# Antibody Fv variants against a Psychrosphaera helix-turn-helix regulator

The target was a helix-turn-helix transcriptional regulator from Psychrosphaera, possibly a single domain of it.

Target sequence: MMLLINPDHLSKREKEVYSHIIQGRSQKEIADKLYICIRTVKFHCGNIYQKLKVKNKIDLIKQINLMEQSDIKQIRIAESGPKFR

Starting Fv, numbered sequentially along each chain (H: heavy, L: light; target residues have no prefix): VH: EVQLQQFGAELVKPGASVKISCKASGYTFTSYDMDWVKQSHGKSLEWIGDIHPRNDYTVYNQKFKGKATLTVDKSSSTAYMELRSLTSEDTAIYYCARFGDSGLDHWGQGTSVTVSS VL: DIVMTQSPSSLSVSAGEKVTMSCKSSQSLYDDEDDDDDLAWYQQKPGQPPKLLISGASTRASGVPDRFTGSGSGTDFTLTISSVQAEDLAVYYCQNNRNLSGTFGAGTKLELK

The predicted pose of the binder on its target:
Amino acid sequence: MMLLINPDHLSKREKEVYSHIIQGRSQKEIADKLYICIRTVKFHCGNIYQKLKVKNKIDLIKQINLMEQSDIKQIRIAESGPKFR
Amino acid sequence: EVQLQQFGAELVKPGASVKISCKASGYTFTSYDMDWVKQSHGKSLEWIGDIHPRNDYTVYNQKFKGKATLTVDKSSSTAYMELRSLTSEDTAIYYCARFGDSGLDHWGQGTSVTVSS
Amino acid sequence: DIVMTQSPSSLSVSAGEKVTMSCKSSQSLYDDEDDDDDLAWYQQKPGQPPKLLISGASTRASGVPDRFTGSGSGTDFTLTISSVQAEDLAVYYCQNNRNLSGTFGAGTKLELK
């Protein structure tokens, strides 16, 4: 089964933090931008990773990249078709 | 130079509410979370929750939801905690503490709340 | 919730002796994003509020003497006092800062003989 990242089940605050995570922002940058303590960011990150069934930020980014590559590959396979030489 | 000022004692009756204060000075009040910590006599510290003074964002320990309410007054650089429906189990010293970059780096002297039976 | 377990509950030692005390968490406090363990140690002398000693499991707070050393990672942490002074009589608490449960250990009381 292909793992799909689906943020729909995240709370409103978790979605806000998630949007910064996927933009590549650090926990400190997120804390500064949202005016929350870094402990609060770490807490939301933990909940986000648990709900999305990923281990950490690196795993999340890897899964998102795999989904995007899979979508591009499926499009190219459909457009190209098999060719014989 | 960072100071958190608390008053020393409150004597209250069961079922009442109490609101205790923590006046901050010597730093930018709106830049740091304020935590509240309970210590019953001869026992460990219990984290109650925190509030970010910039936007009033609050987080509570589940044990204290419905018991404690955290607020701030930015104009006076003062944090407040209200405890409601007091029982003898609420008798304790209550500290405010600032969360710095990596820990609770400044603490008030504590307010002793005594709930007389 | 993350449970913090401290041991021993008390120690009685002579001045100048080395002391170690343990703090164990029910879940890892390591955060690979900042490559740090979100664990703090506090000292509380009688009649005083707690005072931050160590953050990030091993970083001494400003003004804390070199005889205090924090070590460990993940779930197992140690506070060491290399040569105990009379002024070190206190209860020592560890705290989880990894998430918002904010849990403290039960404390280790240090007494001098």

All structures were computed, as was every judgment of whether a swap strengthened, weakened or preserved binding; nothing was measured.

## The light-chain loops

The binder with L:N99G was predicted to bind about as avidly as the starting design, which remained the current lead. In CDR-L3, L:Asn99 had only grazed Phe43, and the glycine only grazed Arg39. This side chain apparently contributed little.

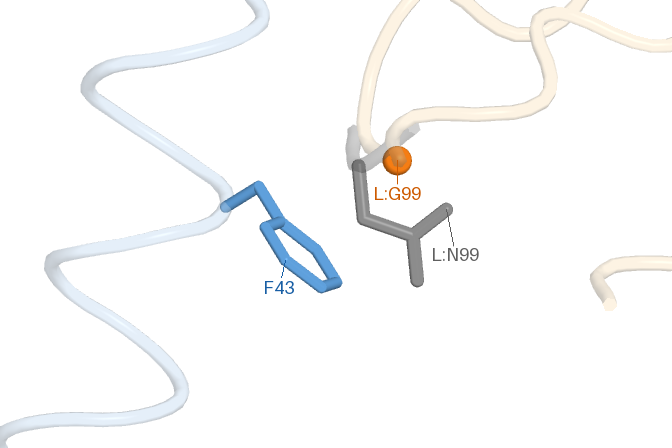
Close-up of L:N99G near Phe43, with the old side chain gray, the new one orange and target residues blue. Only one of the repeated predictions is pictured each time, with dashes for its possible hydrogen bonds; only those that persist from model to model count as bonds in the text.

With L:R98P, modelled recognition of the target deteriorated sharply. L:Arg98 had made only glancing contact with Lys42, and the proline variant could not be placed reliably. So faint a contact did not explain the loss; proline, which restricts the backbone and lacks an amide hydrogen, may have distorted CDR-L3.

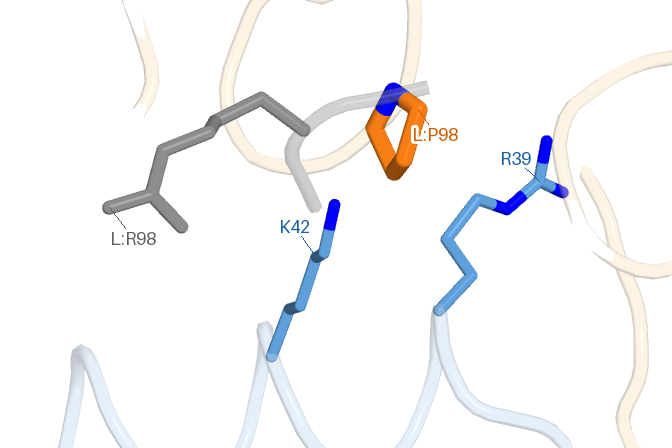
Close-up of L:R98P with Arg39 and Lys42.

L:E33Q was a large predicted setback. In CDR-L1, L:Glu33 had rested against Gln27, hydrogen-bonded to its side chain and backbone, and formed a salt bridge with Lys57. The glutamine variant gave no trustworthy binding geometry. Glutamine has nearly the same shape, so it probably gave up the attraction to Lys57 while offering nothing in return.

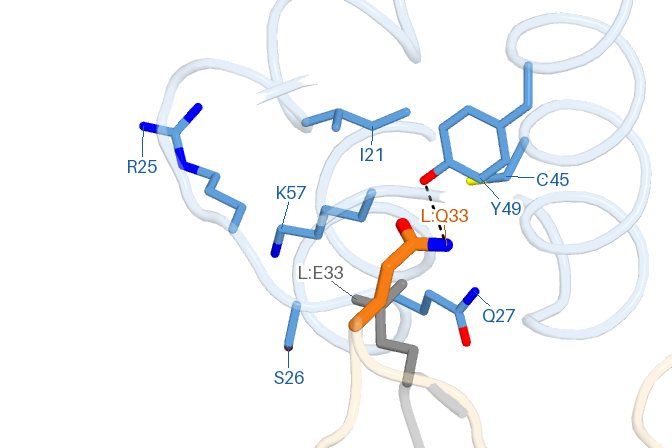
Close-up of L:E33Q with target residues including Gln27 and Lys57.

## The heavy chain around Cys37 and Arg39

The H:F99W variant reduced computed binding relative to the current lead, still the starting design. In CDR-H3, H:Phe99 had lain against Cys37 and Arg39, whereas tryptophan kept only Arg39. The contact of H:His52 with Tyr35 also disappeared, as did hydrogen bonds from H:Asn55 to the Leu34 backbone and from L:Asp32 to Asn56. The larger ring seemed to unsettle this version of the interface.

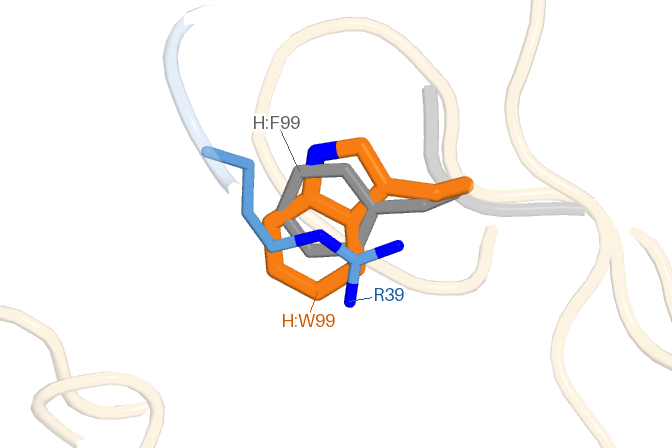
Close-up of H:F99W with Arg39, the old binder laid onto the new pose.

Carrying H:D50I, the binder was expected to hold the target more loosely. H:Asp50 in CDR-H2 had formed a salt bridge with Arg39; isoleucine touched Thr40 instead, and the pose shifted. New contacts with Arg13 and Ile58 appeared, but H:His52 left Tyr35 and Ile36, and H:Asn55 lost its bond to Leu34. The charge pair probably helped to position the heavy chain.

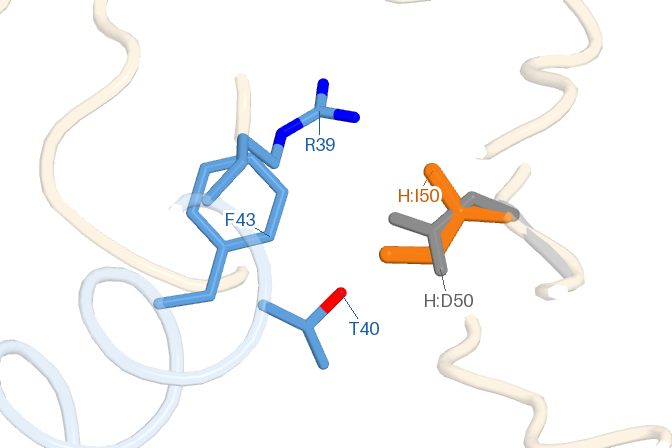
Close-up of H:D50I with Arg39, Thr40 and Phe43, the old binder laid onto the new pose.

For H:D33Y, predicted binding fell far below that of the current lead. H:Asp33 in CDR-H1 had sat against Cys37, and with tyrosine no dependable complex emerged. A large aromatic ring may have been too much for the space.

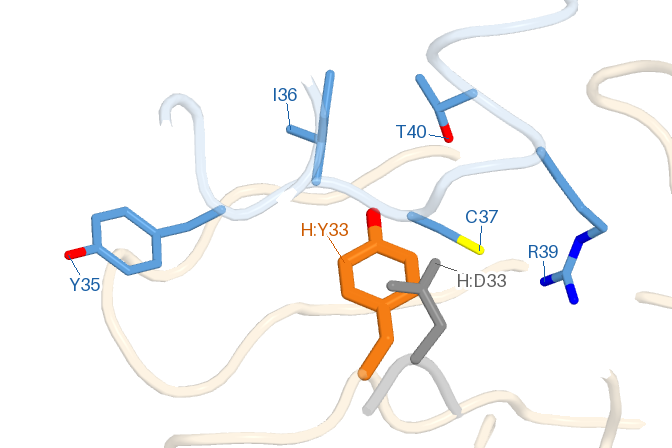
Close-up of H:D33Y with Tyr35, Ile36, Cys37, Arg39 and Thr40.

The binder with H:D33T was predicted to bind more avidly, and it became the current lead. Threonine touched Cys37 just as aspartate had, so the contacts alone did not account for the gain. Plausibly, a small neutral residue fitted where tyrosine could not, while avoiding the cost of partly burying a charge.

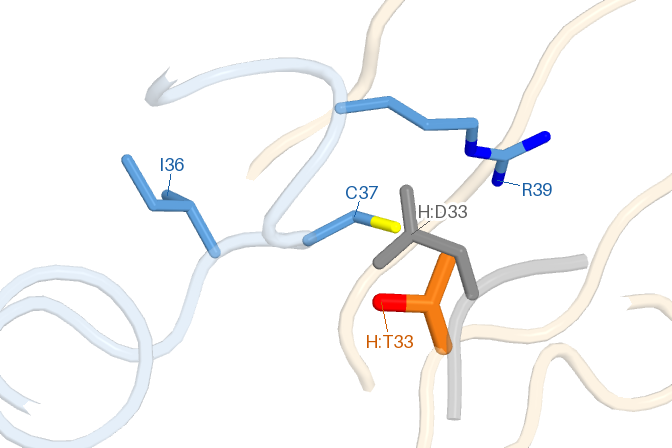
Close-up of H:D33T with Ile36, Cys37 and Arg39.

## CDR-L1 and nearby CDR-L3

With L:E33Y added, modelled recognition improved greatly, and this variant became the current lead. In the H:D33T design, L:Glu33 had hydrogen-bonded to Gln27 and touched Gln27 and Lys57. Tyrosine nestled among Ile21, Ser26, Gln27, Cys45 and Lys57 and hydrogen-bonded to the Arg25 backbone. Next door, L:Asp32 traded its hydrogen bond to Asn56 for one to the Lys57 backbone, and framework residue H:Trp47 met Arg39. Charge was evidently dispensable here if the replacement filled the pocket, as a ring with a polar tip could and glutamine presumably could not.

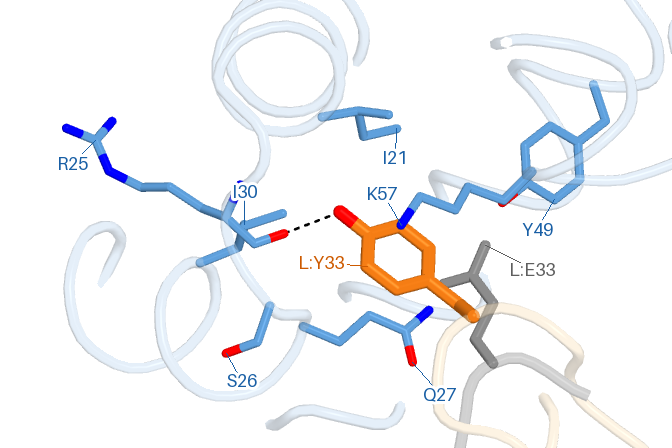
Close-up of L:E33Y with target residues including Ile21, Arg25, Ser26, Gln27 and Lys57.

L:Y33R amounted to a severe setback in the predictions. Of tyrosine's partners, arginine retained only Gln27. L:Asp32 lost contact with Asn56 and Lys57, and L:Arg98 came close to the similarly charged Lys42. A flexible, positive side chain was probably a poor match for a partly nonpolar pocket bordered by Lys57.

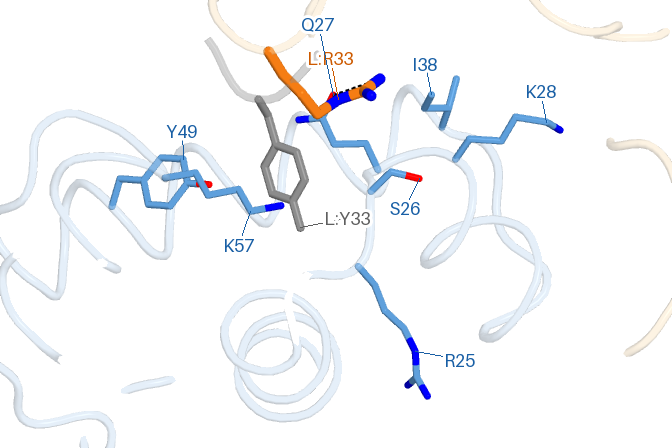
Close-up of L:Y33R with target residues including Arg25, Gln27, Lys28 and Lys57.

The L:D32S variant lowered computed binding. In the current lead, L:Asp32 lay along Asn56, Lys57 and Ile58 and hydrogen-bonded to the backbone of the latter two. Serine merely brushed Asn56. A carboxylate can accept hydrogen bonds from adjacent backbone amides, a role that a single short hydroxyl apparently could not take over.

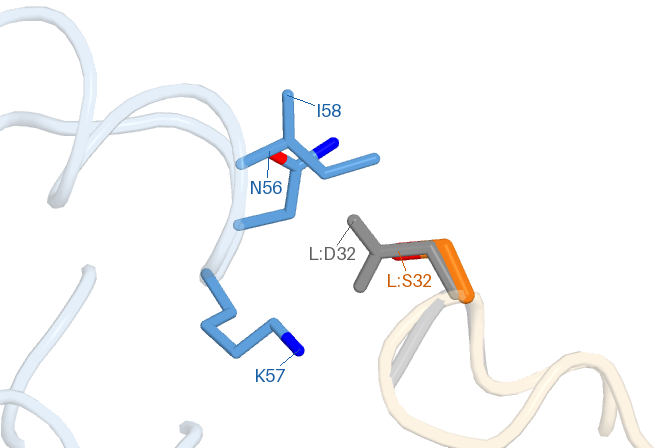
Close-up of L:D32S with Asn56, Lys57 and Ile58.

With L:N97D in place, the binder was expected to bind much as before, and the swap was not kept. L:Asn97 in CDR-L3 had leaned on Arg39. Aspartate only skimmed Arg39 and Lys42, and L:Leu100 lost its Arg39 contact. The added negative charge formed no salt bridge, despite two basic neighbors.

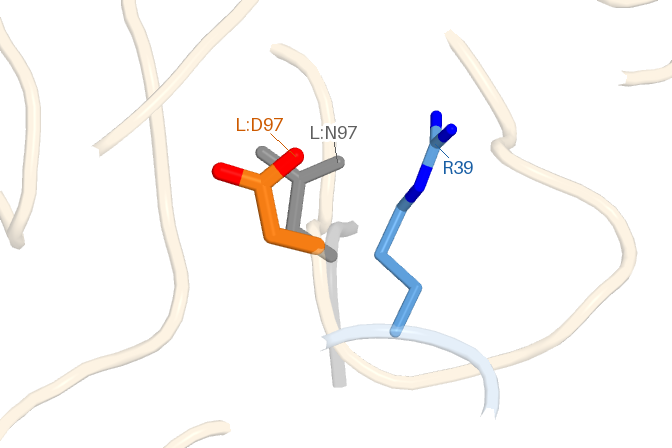
Close-up of L:N97D with Arg39.

For L:D32I, predicted binding deteriorated steeply. Isoleucine touched only Ile58 and made neither of aspartate's backbone hydrogen bonds. L:Tyr33 picked up Ile58 but lost Ile21, Ser26 and its bond to Arg25, while L:Arg98 approached the positive charge of Lys42. The branched, nonpolar residue seemed to cost both its own anchorage and the seating of the adjacent tyrosine.

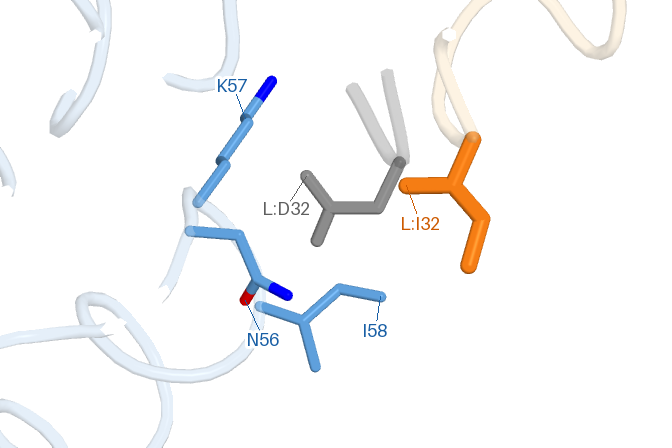
Close-up of L:D32I with Asn56, Lys57 and Ile58.

The binder with L:D32E was predicted to bind far less avidly than the current lead. Glutamate contacted only Asn56, without the backbone hydrogen bonds, and L:Tyr33 lost Cys45. Since the charge was preserved, the extra methylene probably put the carboxylate out of register.

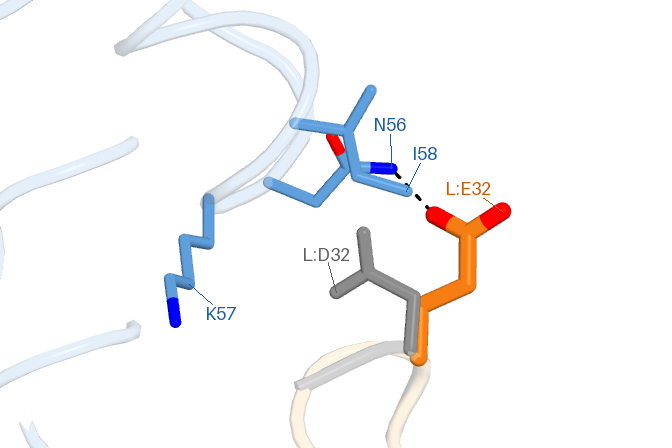
Close-up of L:D32E with Asn56, Lys57 and Ile58.

## Across the heavy- and light-chain contacts

With H:R54S, modelled recognition continued essentially unaltered, and the current lead stayed. H:Arg54 in CDR-H2 had both touched and hydrogen-bonded to Tyr35; serine kept only the touch. H:Asn55 gained a hydrogen bond to the Tyr35 backbone, possibly compensating, while H:Trp47 left Arg39.

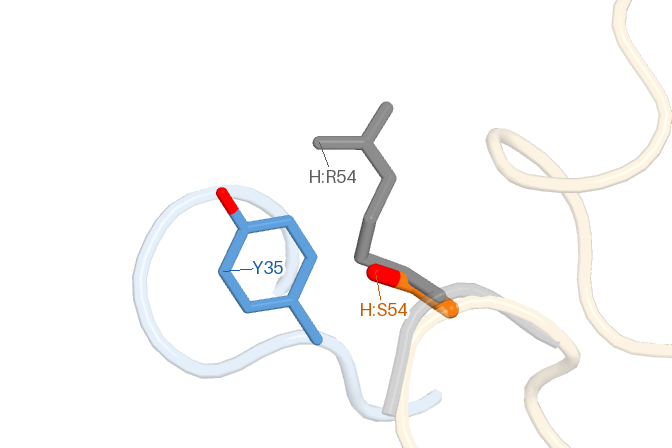
Close-up of H:R54S with Tyr35.

L:D32A was a predicted setback. Alanine reached only Asn56, losing the contacts and hydrogen bonds with Lys57 and Ile58. Like serine, it fared less badly than isoleucine or glutamate, suggesting that small residues merely removed the anchor, whereas bulkier ones also disturbed L:Tyr33.

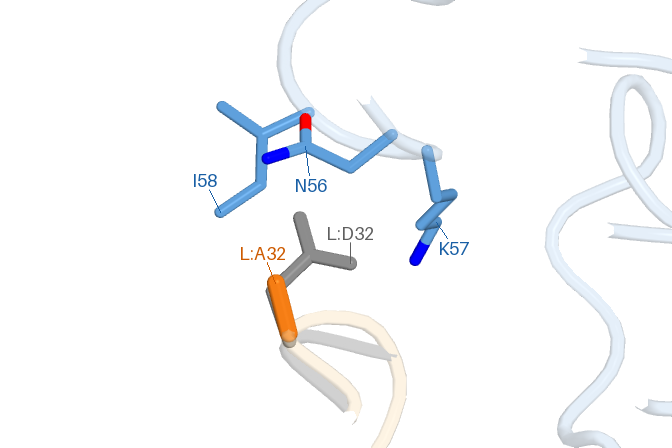
Close-up of L:D32A with Asn56, Lys57 and Ile58.

H:F99W, now made in the lead carrying H:D33T and L:E33Y, did essentially nothing to computed binding and was not kept. Both phenylalanine and tryptophan lay against Cys37, Ile38 and Arg39, although L:Leu100 lost Thr40. The earlier penalty for this swap thus appeared to depend on the surrounding design.

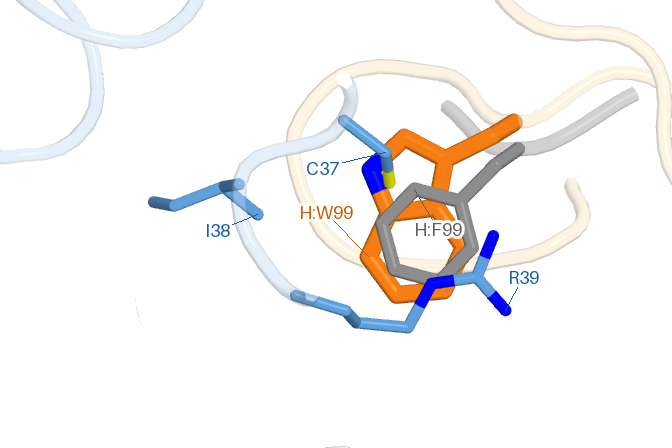
Close-up of H:F99W with Cys37, Ile38 and Arg39.

Given L:L100Q, the binder was expected to hold the target about as before, so the lead was unchanged. L:Leu100 in CDR-L3 had covered Arg39, Thr40 and Phe43. Glutamine kept the latter two and added a hydrogen bond to Thr40. Elsewhere, H:Asn55 bonded to the Tyr35 backbone and H:Tyr57 reached Thr40, while H:Trp47 lost Arg39. These gains and losses seemed to cancel.

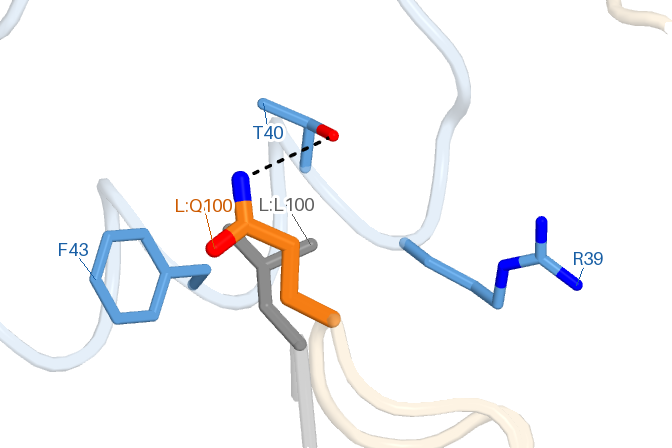
Close-up of L:L100Q with Arg39, Thr40 and Phe43.

For L:D31T, predicted binding dropped far below that of the current lead. L:Asp31 in CDR-L1 had hydrogen-bonded to Gln27 and formed a salt bridge with Lys42, whereas threonine simply touched Lys42. L:Asp32 also lost its packing against Lys57 and Ile58 and its hydrogen bond to Ile58. The carboxylate at L:31 probably both paired with the lysine and held the loop in place.

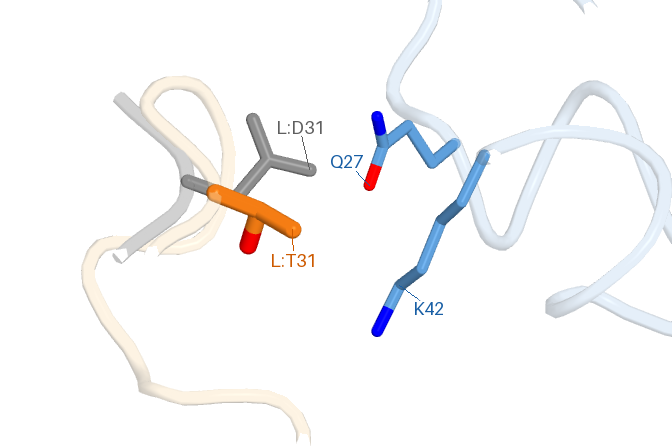
Close-up of L:D31T with Gln27 and Lys42.

## What the target wants from a binder

The best design carried H:D33T and L:E33Y. It was predicted to bind far better than the starting Fv, with a confidently modelled interface.

Final sequence: VH: EVQLQQFGAELVKPGASVKISCKASGYTFTSYTMDWVKQSHGKSLEWIGDIHPRNDYTVYNQKFKGKATLTVDKSSSTAYMELRSLTSEDTAIYYCARFGDSGLDHWGQGTSVTVSS VL: DIVMTQSPSSLSVSAGEKVTMSCKSSQSLYDDYDDDDDLAWYQQKPGQPPKLLISGASTRASGVPDRFTGSGSGTDFTLTISSVQAEDLAVYYCQNNRNLSGTFGAGTKLELK

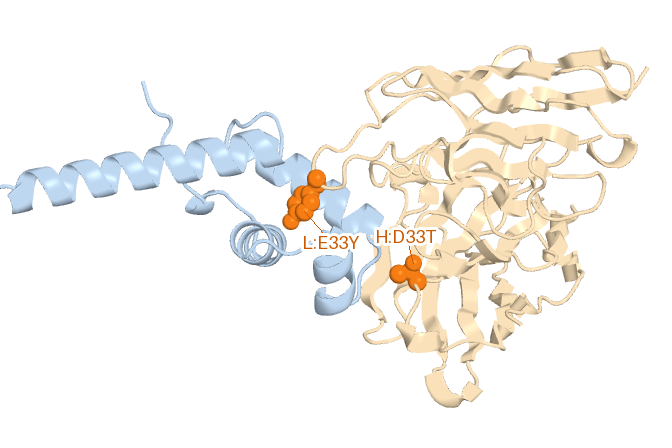
The whole final complex, with the target pale blue, the binder pale orange and the side chains that differ from the start as orange spheres.

The predictions favored a closely fitted CDR-L1. That meant tyrosine at L:33 for the pocket formed by Ile21, Ser26, Gln27, Cys45 and Lys57, aspartate at L:32 for the backbone of Lys57 and Ile58, and aspartate at L:31 for Gln27 and Lys42. L:Asp34 and L:Asp38 also paired with Lys42, though neither was varied.

On the heavy chain, they favored an acid at H:50, which shared Arg39 with the untested H:Asp35, and a small neutral threonine at H:33 against Cys37. Either phenylalanine or tryptophan served at H:99 in the final background. H:54, L:97, L:99 and L:100 each tolerated the one swap tried, without gain.

The predictions argued against replacing the aspartates at L:31, L:32 or H:50, even with glutamate in the case of L:32. They also disfavored glutamine or arginine at L:33, a bulky ring at H:33 and proline at L:98.